The target is a DUF4625 domain-containing protein from an unclassified Flavobacteriales bacterium, and the sequence used may be just one domain of it.

Target sequence: MNKLLFFLSISIIFNSCEVENNKIINYPSISIINPSQELFNTGQDINIDILISHDEVIDNILYIETCECTNENFNTLELIELKNVFQNEWNYQKTISTINIPTDVMCDYNIEISAEDISGNERSKSIYFHLMSMNEN

The site combines strands and loops. On the target, hydrophobic Leu39, Met106 and Met132 lie alongside His130, the acids Glu38, Glu68 and Asp108, and a tail ending at Asn137. The binder is a 118-residue nanobody, numbered sequentially, that engages mainly through its CDR2 and CDR3 loops.

Starting binder: EVQLVESGGGLVQPGGSLRLSCAASGYTFSTSGMGWYRQAPGKGREFVAAIFTRDLTNYADSVKGRFTISRDNSKNTVYLQMNSLRAEDTAVYYCAASRLERWVFKYWGQGTQVTVSS

A model of the two together, with the target as the first chain:
């Protein structure tokens, strides 16, 4: 028997296969309210304002702040790990002072923030910004 | 591998001018940042000038108004125009460059001598 009549691609509706496609996974929400600038002038305070929220319960939070500068004596690392938070919402606010950084030093800042719910669903965000004295020639 | 080659150094009288050049090669070069440092005999290396994206510049206080940094991204080259030179500007001048999207300098040239003497 010859099967050359035609090969029509039929759109297939897989009701039983669609069960996994109907799964909705809710992840923690991370909002970085500040910093909202990519460049800060030396001596300017840098405000950090982060809101984490979730319909589920937030379990773990990790905050990593790195500063790498053209003069290594001004490099910094701040790491905050919170376990067993057990809340739907968490706010983080701090001010980074740059008054002690010399005007001839430039710095790269990176902030990484992650949140994990009690089911192990994780969301991460990062923001990158620079510090320089914006002096005229 | 990234290579930075400085040129334009030399001997000049006080009040004179020199223009240093630094060409980057061996890599597609980022527009993030390039700069100049200098080191005088018996002293540590000191910052002179830097230029970053959007032509943002920074200068050491000791050279403001006398030195101008610029770059030509099509040639992967940074320039330092040095005017009103003084004896205290005598040093080996080093070119520096950053990696993509970073401002901290990771690549360094071999240096070019600038001597300001009567």
């Amino acid at each position: 028997m010859n099967k050359l009549l035609f090969f029509l691609s039929i759109s297939i509706i897989f009701n039983s296969c669609e069960v996994e496609n109907n799964k909705i996974i809710n992840y923690p929400s991370i909002s970085i309210i500040n910093p909202s600038q990519e460049l800060f002038n030396t001596g300017q305070d840098i405000n950090i304002d982060i809101l984490i929220s979730h319909d589920e319960v937030i379990d773990n939070i990790l905050y990593i702040e790195t500063c790498e500068c053209t003069n290594e004596n001004f490099n910094t690392l701040e790491l905050i790990e919170l376990k067993n938070v057990f809340q739907n919402e968490w706010n983080y606010q701090k001010t980074i002072s740059t008054i002690n950084i010399p005007t001839d030093v430039m710095c790269d800042y990176n902030i990484e923030i992650s949140a994990e719910d009690i089911s192990g669903n994780e969301r991460s965000k990062s923001i990158y910004f620079h510090l320089m004295s914006m002096n005229e020639n | 591998e990234v290579q930075l080659v400085e040129s334009g150094g030399g001997l000049v009288q006080p009040g004179g001018s020199l223009r240093l050049s630094c060409a980057a090669s061996g890599y597609t070069f980022s527009t993030s940042g390039m700069g100049w440092y200098r080191q005088a005999p018996g002293k540590g290396r000191e910052f002179v000038a830097a230029i970053f994206t959007r032509d943002l510049t920074n200068y050491a206080d000791s050279v403001k108004g006398r030195f101008t940094i610029s770059r030509d991204n099509s040639k992967n080259t940074v320039y330092l125009q040095m005017n009103s030179l003084r004896a205290e500007d005598t040093a080996v001048y080093y070119c520096a460059a950053s990696r993509l999207e970073r401002w901290v300098f990771k690549y360094w040239g071999q240096g070019t001598q600038v001597t300001v003497s009567s």

None of these nanobodies has been made or assayed, so every structure and outcome is a prediction.

## Step 1: Across two loops

Q: The binder's CDR2 Leu56 rests on target Leu39, while Asn58 hydrogen-bonds to the target's Thr103 backbone and touches Met106 and Met132. CDR3 Arg102 pairs with target Glu68 and lies against Tyr128. Does L56F+N58I+R102S improve predicted binding?

A: No, it is a large regression, with no reliable bound structure. Losing a hydrogen-bonding amide and a salt bridge together may be too costly, but the replacements cannot be judged separately.

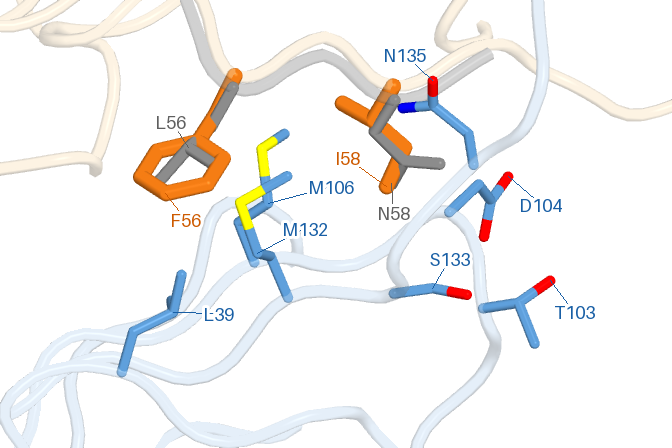
N58I and L56F near target Leu39, Thr103, Met106 and Met132, with old side chains gray, new ones orange and target residues blue. Here and below, any dashes link polar atoms that lie close in one sampled model; some don't hold up in repeat predictions, and the text doesn't count them.

## Step 2: Position 100

Q: Binder Leu100, in CDR3, makes no lasting target contact. Which way does predicted affinity move with L100G?

A: Upward, giving a new running best. Gly100 makes no contact either, but binder Arg102 now lies against target Asp108. Glycine's flexibility may help the loop settle.

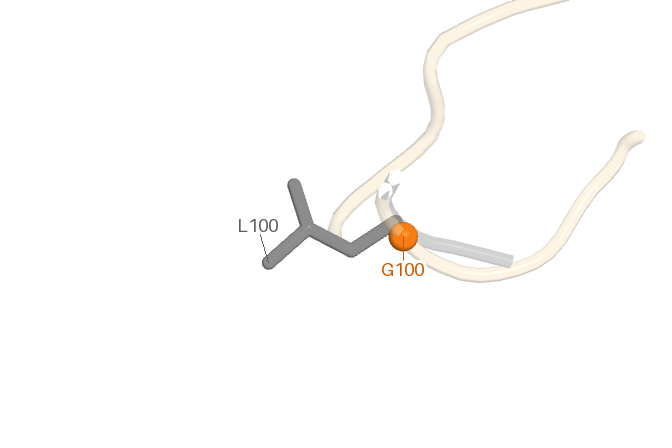
L100G, with no target residue close enough to draw.

## Step 3: Positions 53, 56 and 103

Q: Binder Thr53, in CDR2, has no steady contact, and Leu56 touches target Leu39. CDR3 Trp103 covers target Leu39, His130 and Met132, hydrogen-bonding to His130 and, through its backbone, Asp108. Would T53V+L56I+W103V leave predicted binding unaffected?

A: No, it rises, and all three carry forward. Val53 stays uninvolved, while Ile56 adds target Met132 and Met134. Val103 meets target Met106, Cys107 and His130, keeping the backbone bond. Binder Thr57 gains hydrogen bonds to target Asn135, though a few packing contacts disappear elsewhere. Shedding the bulky ring may let CDR2 fit more closely, but no single replacement can claim the gain.

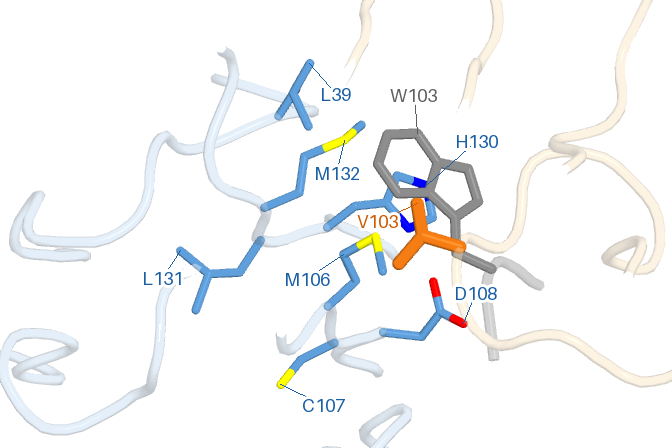
W103V among target Leu39, Met106, Cys107, Asp108, His130 and Met132.

## Step 4: Position 101

Q: Binder Glu101, in CDR3, bonds through its backbone to target His130 and sits near the like-charged target Glu38. Is E101R a predicted improvement?

A: No, it is a large regression. Arg101 keeps the backbone bond but forms no salt bridge. Removing a repulsion would ordinarily help, and the contacts do not explain the loss.

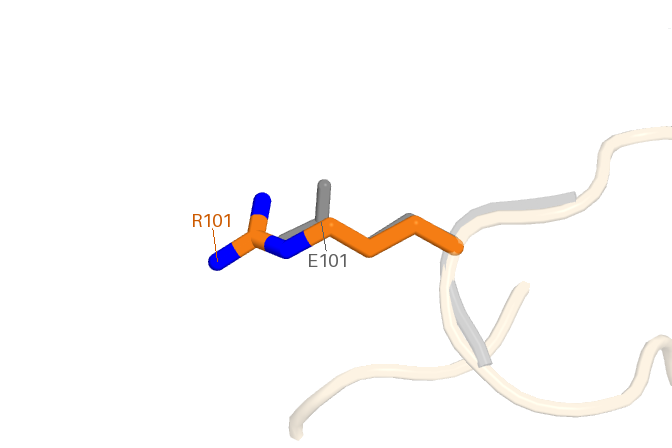
E101R, with no target residue near enough to show.

## Step 5: A charge at 103

Q: Binder Val103 nestles against target Met106, Cys107 and His130, its backbone bonded to Asp108. Where does expected affinity go with V103D?

A: Sharply downward, and no dependable binding arrangement emerges. A carboxylate is probably costly to bury in this largely nonpolar patch, especially beside the target's Asp108.

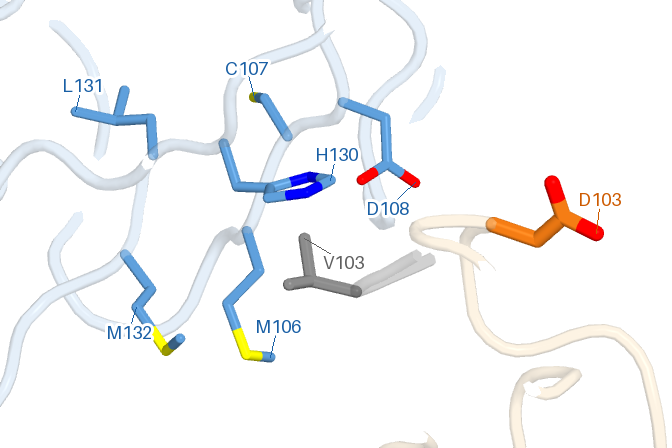
V103D laid onto the earlier design's pose, near target Met106, Cys107, Asp108 and His130.

## Step 6: Position 54

Q: Binder Arg54, in CDR2, pairs with target Glu38 in the starting design but has no steady partner in the running best. Would R54G leave predicted binding unaffected?

A: Yes, essentially. Gly54 also touches nothing, suggesting the side chain is dispensable here. The running best keeps Arg54.

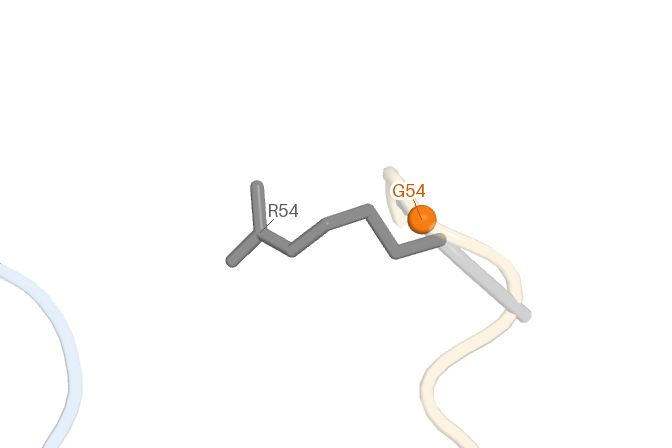
R54G, with no target residue within drawing range.

## Step 7: Charges in three loops

Q: Binder Thr28, in CDR1, and Arg54 lack steady contacts, while Glu101 bonds to target His130 near Glu38. Does T28D+R54G+E101R improve modelled binding?

A: No, it is neither better nor worse, and the running best stands. Asp28 and Gly54 make no contacts, while Arg101 trades the backbone bond for a salt bridge to target Glu38. The heavy penalty of E101R alone is gone, so its effect seems to depend on context, perhaps on the removal of Arg54's positive charge.

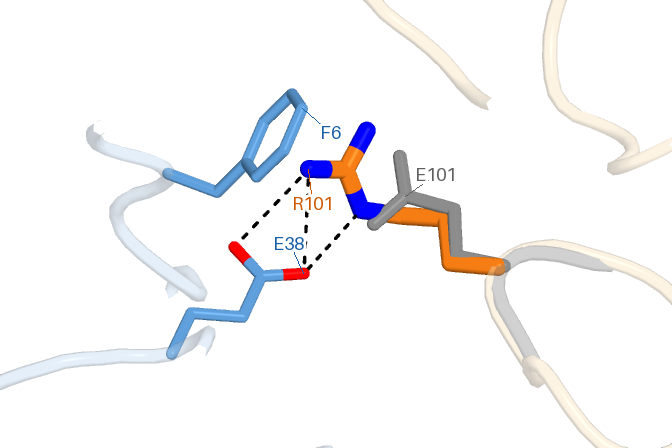
E101R with target Phe6 and Glu38.

## Step 8: Position 28

Q: Binder Thr28 has no regular partner on the target. Which way does predicted affinity move with T28D alone?

A: Nowhere, and it is not kept. Asp28 likewise stays clear, which probably explains the tolerance. Binder Ile56 loses touch with target Met132 at no apparent cost.

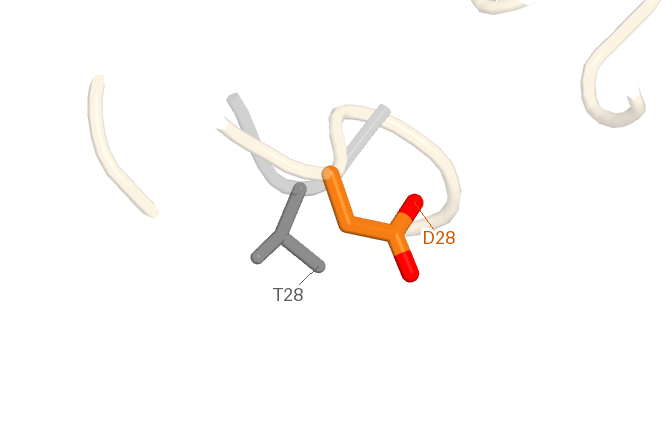
T28D, with no target residue close enough to appear.

## Step 9: One more carbon at 103

Q: Binder Val103 touches target Met106, Cys107 and His130 and bonds to Asp108. Would V103I leave expected binding unchanged?

A: No, it drops. Ile103 keeps those contacts and adds target Met132, so the contacts alone do not explain the decline. Extra bulk on a stiff, branched side chain may fit awkwardly.

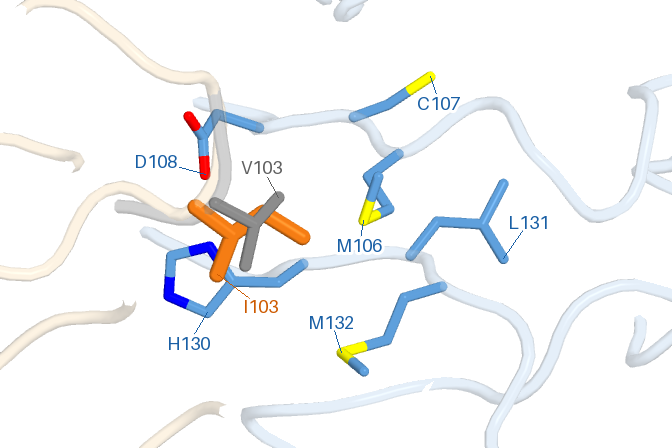
V103I beside target Met106, Cys107, Asp108, His130 and Met132.

## Step 10: Position 57

Q: Binder Thr57, in CDR2, holds the backbone of target Asn135 with both its own backbone and its hydroxyl. Is T57L a predicted improvement?

A: No, it is a large regression. Leu57 only grazes Asn135. Binder Ile56 loses target Met134, and Asn58 loses target Thr103 and Ser133 while picking up Met106. The small hydroxyl side chain apparently helps align CDR2 with the target's tail.

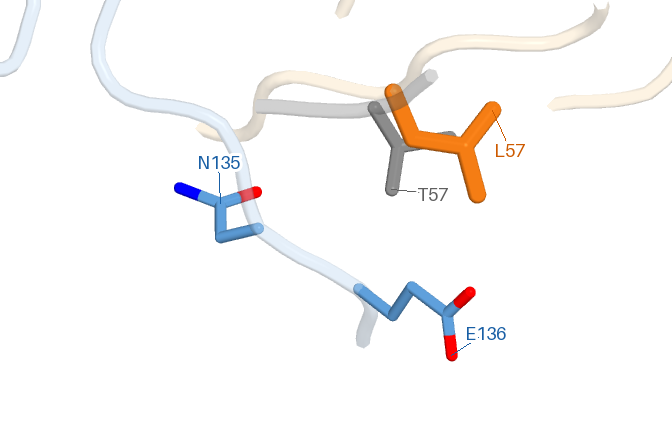
T57L next to target Asn135 and Glu136.

## Step 11: Positions 54, 103 and 106

Q: Binder Val103 sits against target Met106, Cys107 and His130. Arg54 has no steady contact, nor does CDR3 Lys106, which initially pairs with target Glu68. Where does computed affinity go with R54G+V103M+K106S?

A: Upward, and this becomes the running best. Met103 spans target Met106, Asp108, His130 and Met132, retaining the backbone bond, while Gly54 and Ser106 make no contacts. Binder Arg102 gains a salt bridge to target Asp108, and Phe105 reaches target Thr70 and Met106, although Val104 no longer packs against Asp108. Flexible methionine may fit where isoleucine struggles, but its contribution is not isolated.

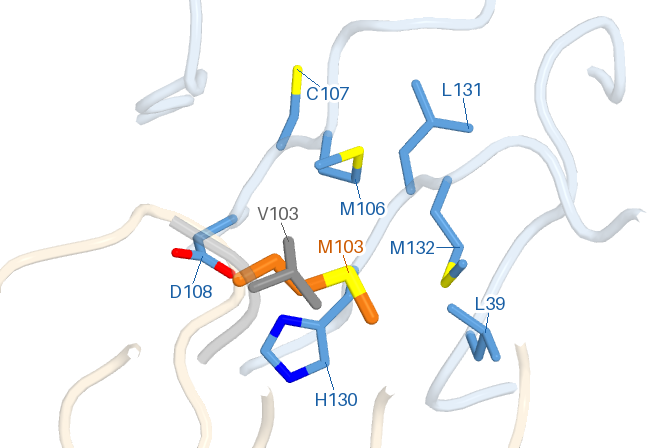
V103M among target Leu39, Met106, Asp108, His130 and Met132.

## Step 12: Positions 101 to 103

Q: Binder Glu101 bonds to target His130, Arg102 pairs with target Glu68 and Asp108, and Met103 fills the patch between target Met106 and Met132. Would E101P+R102F+M103W leave predicted binding unaffected?

A: No, it falls steeply. Pro101 and Phe102 lean on target Tyr128, with Phe102 also touching Asp108, and Trp103 resumes its contacts with Leu39, His130 and Met132. Position 101's hydrogen bond and both salt bridges vanish, as does binder Thr57's backbone pairing with target Asn135. The new packing probably cannot repay these combined losses.

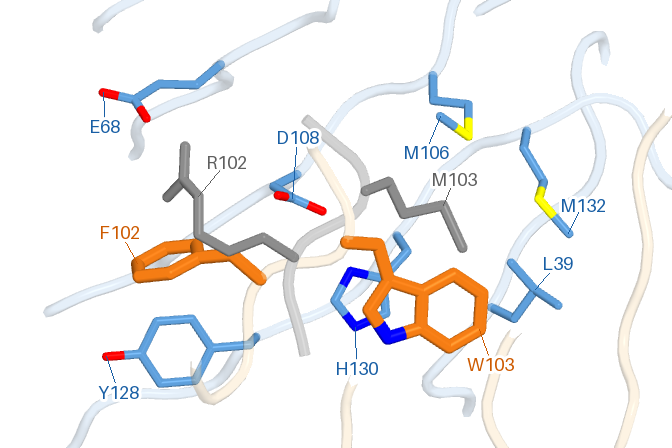
M103W and R102F near target Leu39, Glu68, Asp108, Tyr128, His130 and Met132.

## Step 13: Position 106

Q: Binder Ser106 has no lasting contact. Does S106D improve expected binding?

A: No, it is about the same, so serine stays. Asp106 also remains off the target, which is presumably why its charge matters little.

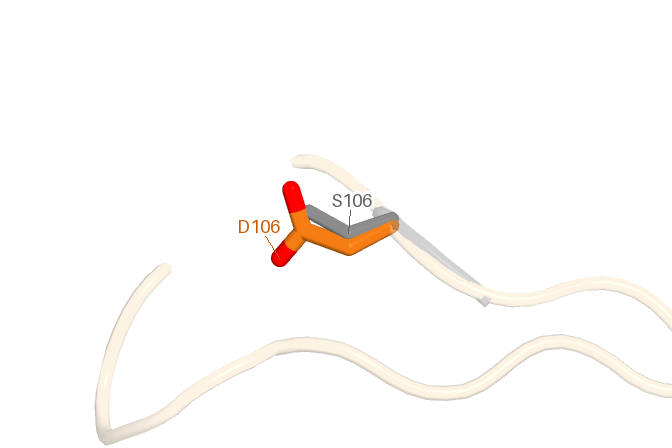
S106D, with no target residue near enough to draw.

## Step 14: Positions 58, 59 and 103

Q: Binder Asn58 hydrogen-bonds to target Thr103 and Asn135 and touches Ser133. Neighbouring Tyr59 bonds through its backbone to Asn135 and lies along Glu136 and Asn137. Met103 occupies the target's methionine patch. Which way does predicted affinity move with N58S+Y59L+M103H?

A: Far downward, with no trustworthy model of the complex. Shortening two CDR2 side chains while putting polar histidine in the patch may weaken both regions, though the shares are unknown.

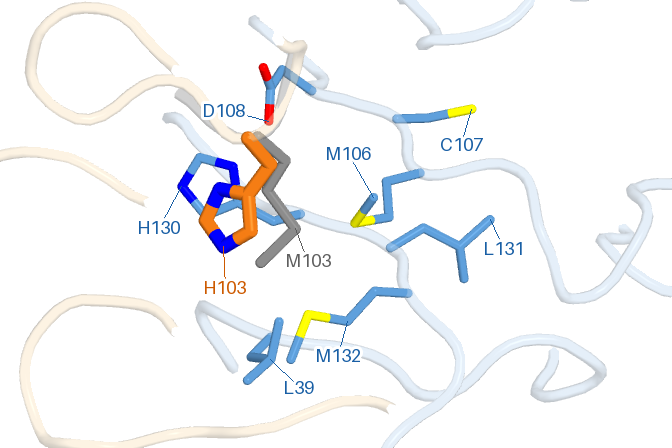
M103H near target Leu39, Met106, Asp108, His130 and Met132.

## Step 15: Positions 52, 104 and 105

Q: The binder's CDR2 Phe52 covers target Met106 and Met132. In CDR3, Val104 touches target Glu68, Cys69 and Thr70 and bonds through its backbone to Asp108, while Phe105 meets Thr70 and Met106. Would F52I+V104H+F105S leave modelled binding unaffected?

A: No, it drops greatly, and no convincing complex forms in the model. Removing two aromatic rings and enlarging Val104 plausibly disrupts the hydrophobic packing, but no one replacement can be blamed.

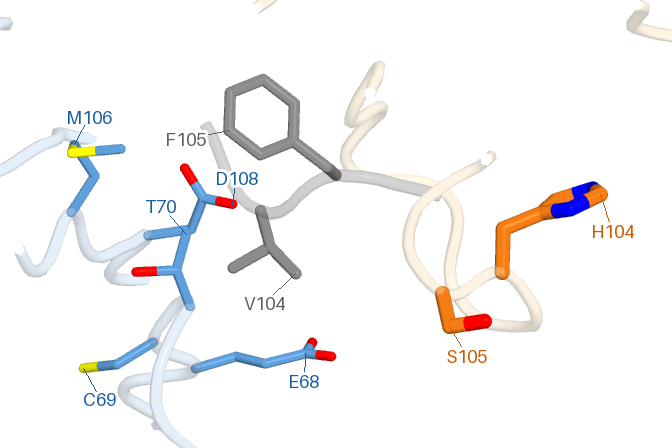
V104H and F105S laid onto the earlier design's pose, near target Glu68, Cys69, Thr70, Met106 and Asp108.

## The overall best design

The best design comes from step 11 and carries T53V+R54G+L56I+L100G+W103M+K106S. Its interface is modelled with confidence, and its predicted binding is far better than the starting nanobody's.

Final binder: EVQLVESGGGLVQPGGSLRLSCAASGYTFSTSGMGWYRQAPGKGREFVAAIFVGDITNYADSVKGRFTISRDNSKNTVYLQMNSLRAEDTAVYYCAASRGERMVFSYWGQGTQVTVSS

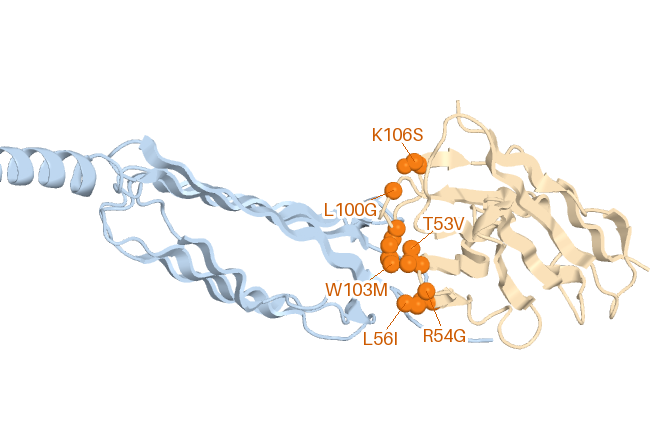
The whole final complex, with the target pale blue, the binder pale orange and side chains that differ from the start as orange spheres.

## What the target wants

The predictions favor hydrophobic cover over the target's Met106 and Met132, supplied by binder Phe52 and Met103 and flanked by Phe47, Ile56, Val104 and Phe105. Position 103 seems selective about shape and polarity: valine and methionine appear in improved designs, whereas isoleucine trails valine and aspartate fares far worse.

Around this core, they favor a small hydroxyl side chain at binder position 57, with Asn58 and Tyr59 helping to hold the target's tail. In CDR3, they favor glycine at 100, a positive Arg102 facing target Glu68 and Asp108, and backbone bonds from 103 and 104 to Asp108. Binder positions 28, 54 and 106 tolerate the replacements tried.

They argue against leucine at 57, a negative charge at 103, arginine at 101 as a lone replacement, and combinations that strip away Arg102, Asn58 or the aromatic cover.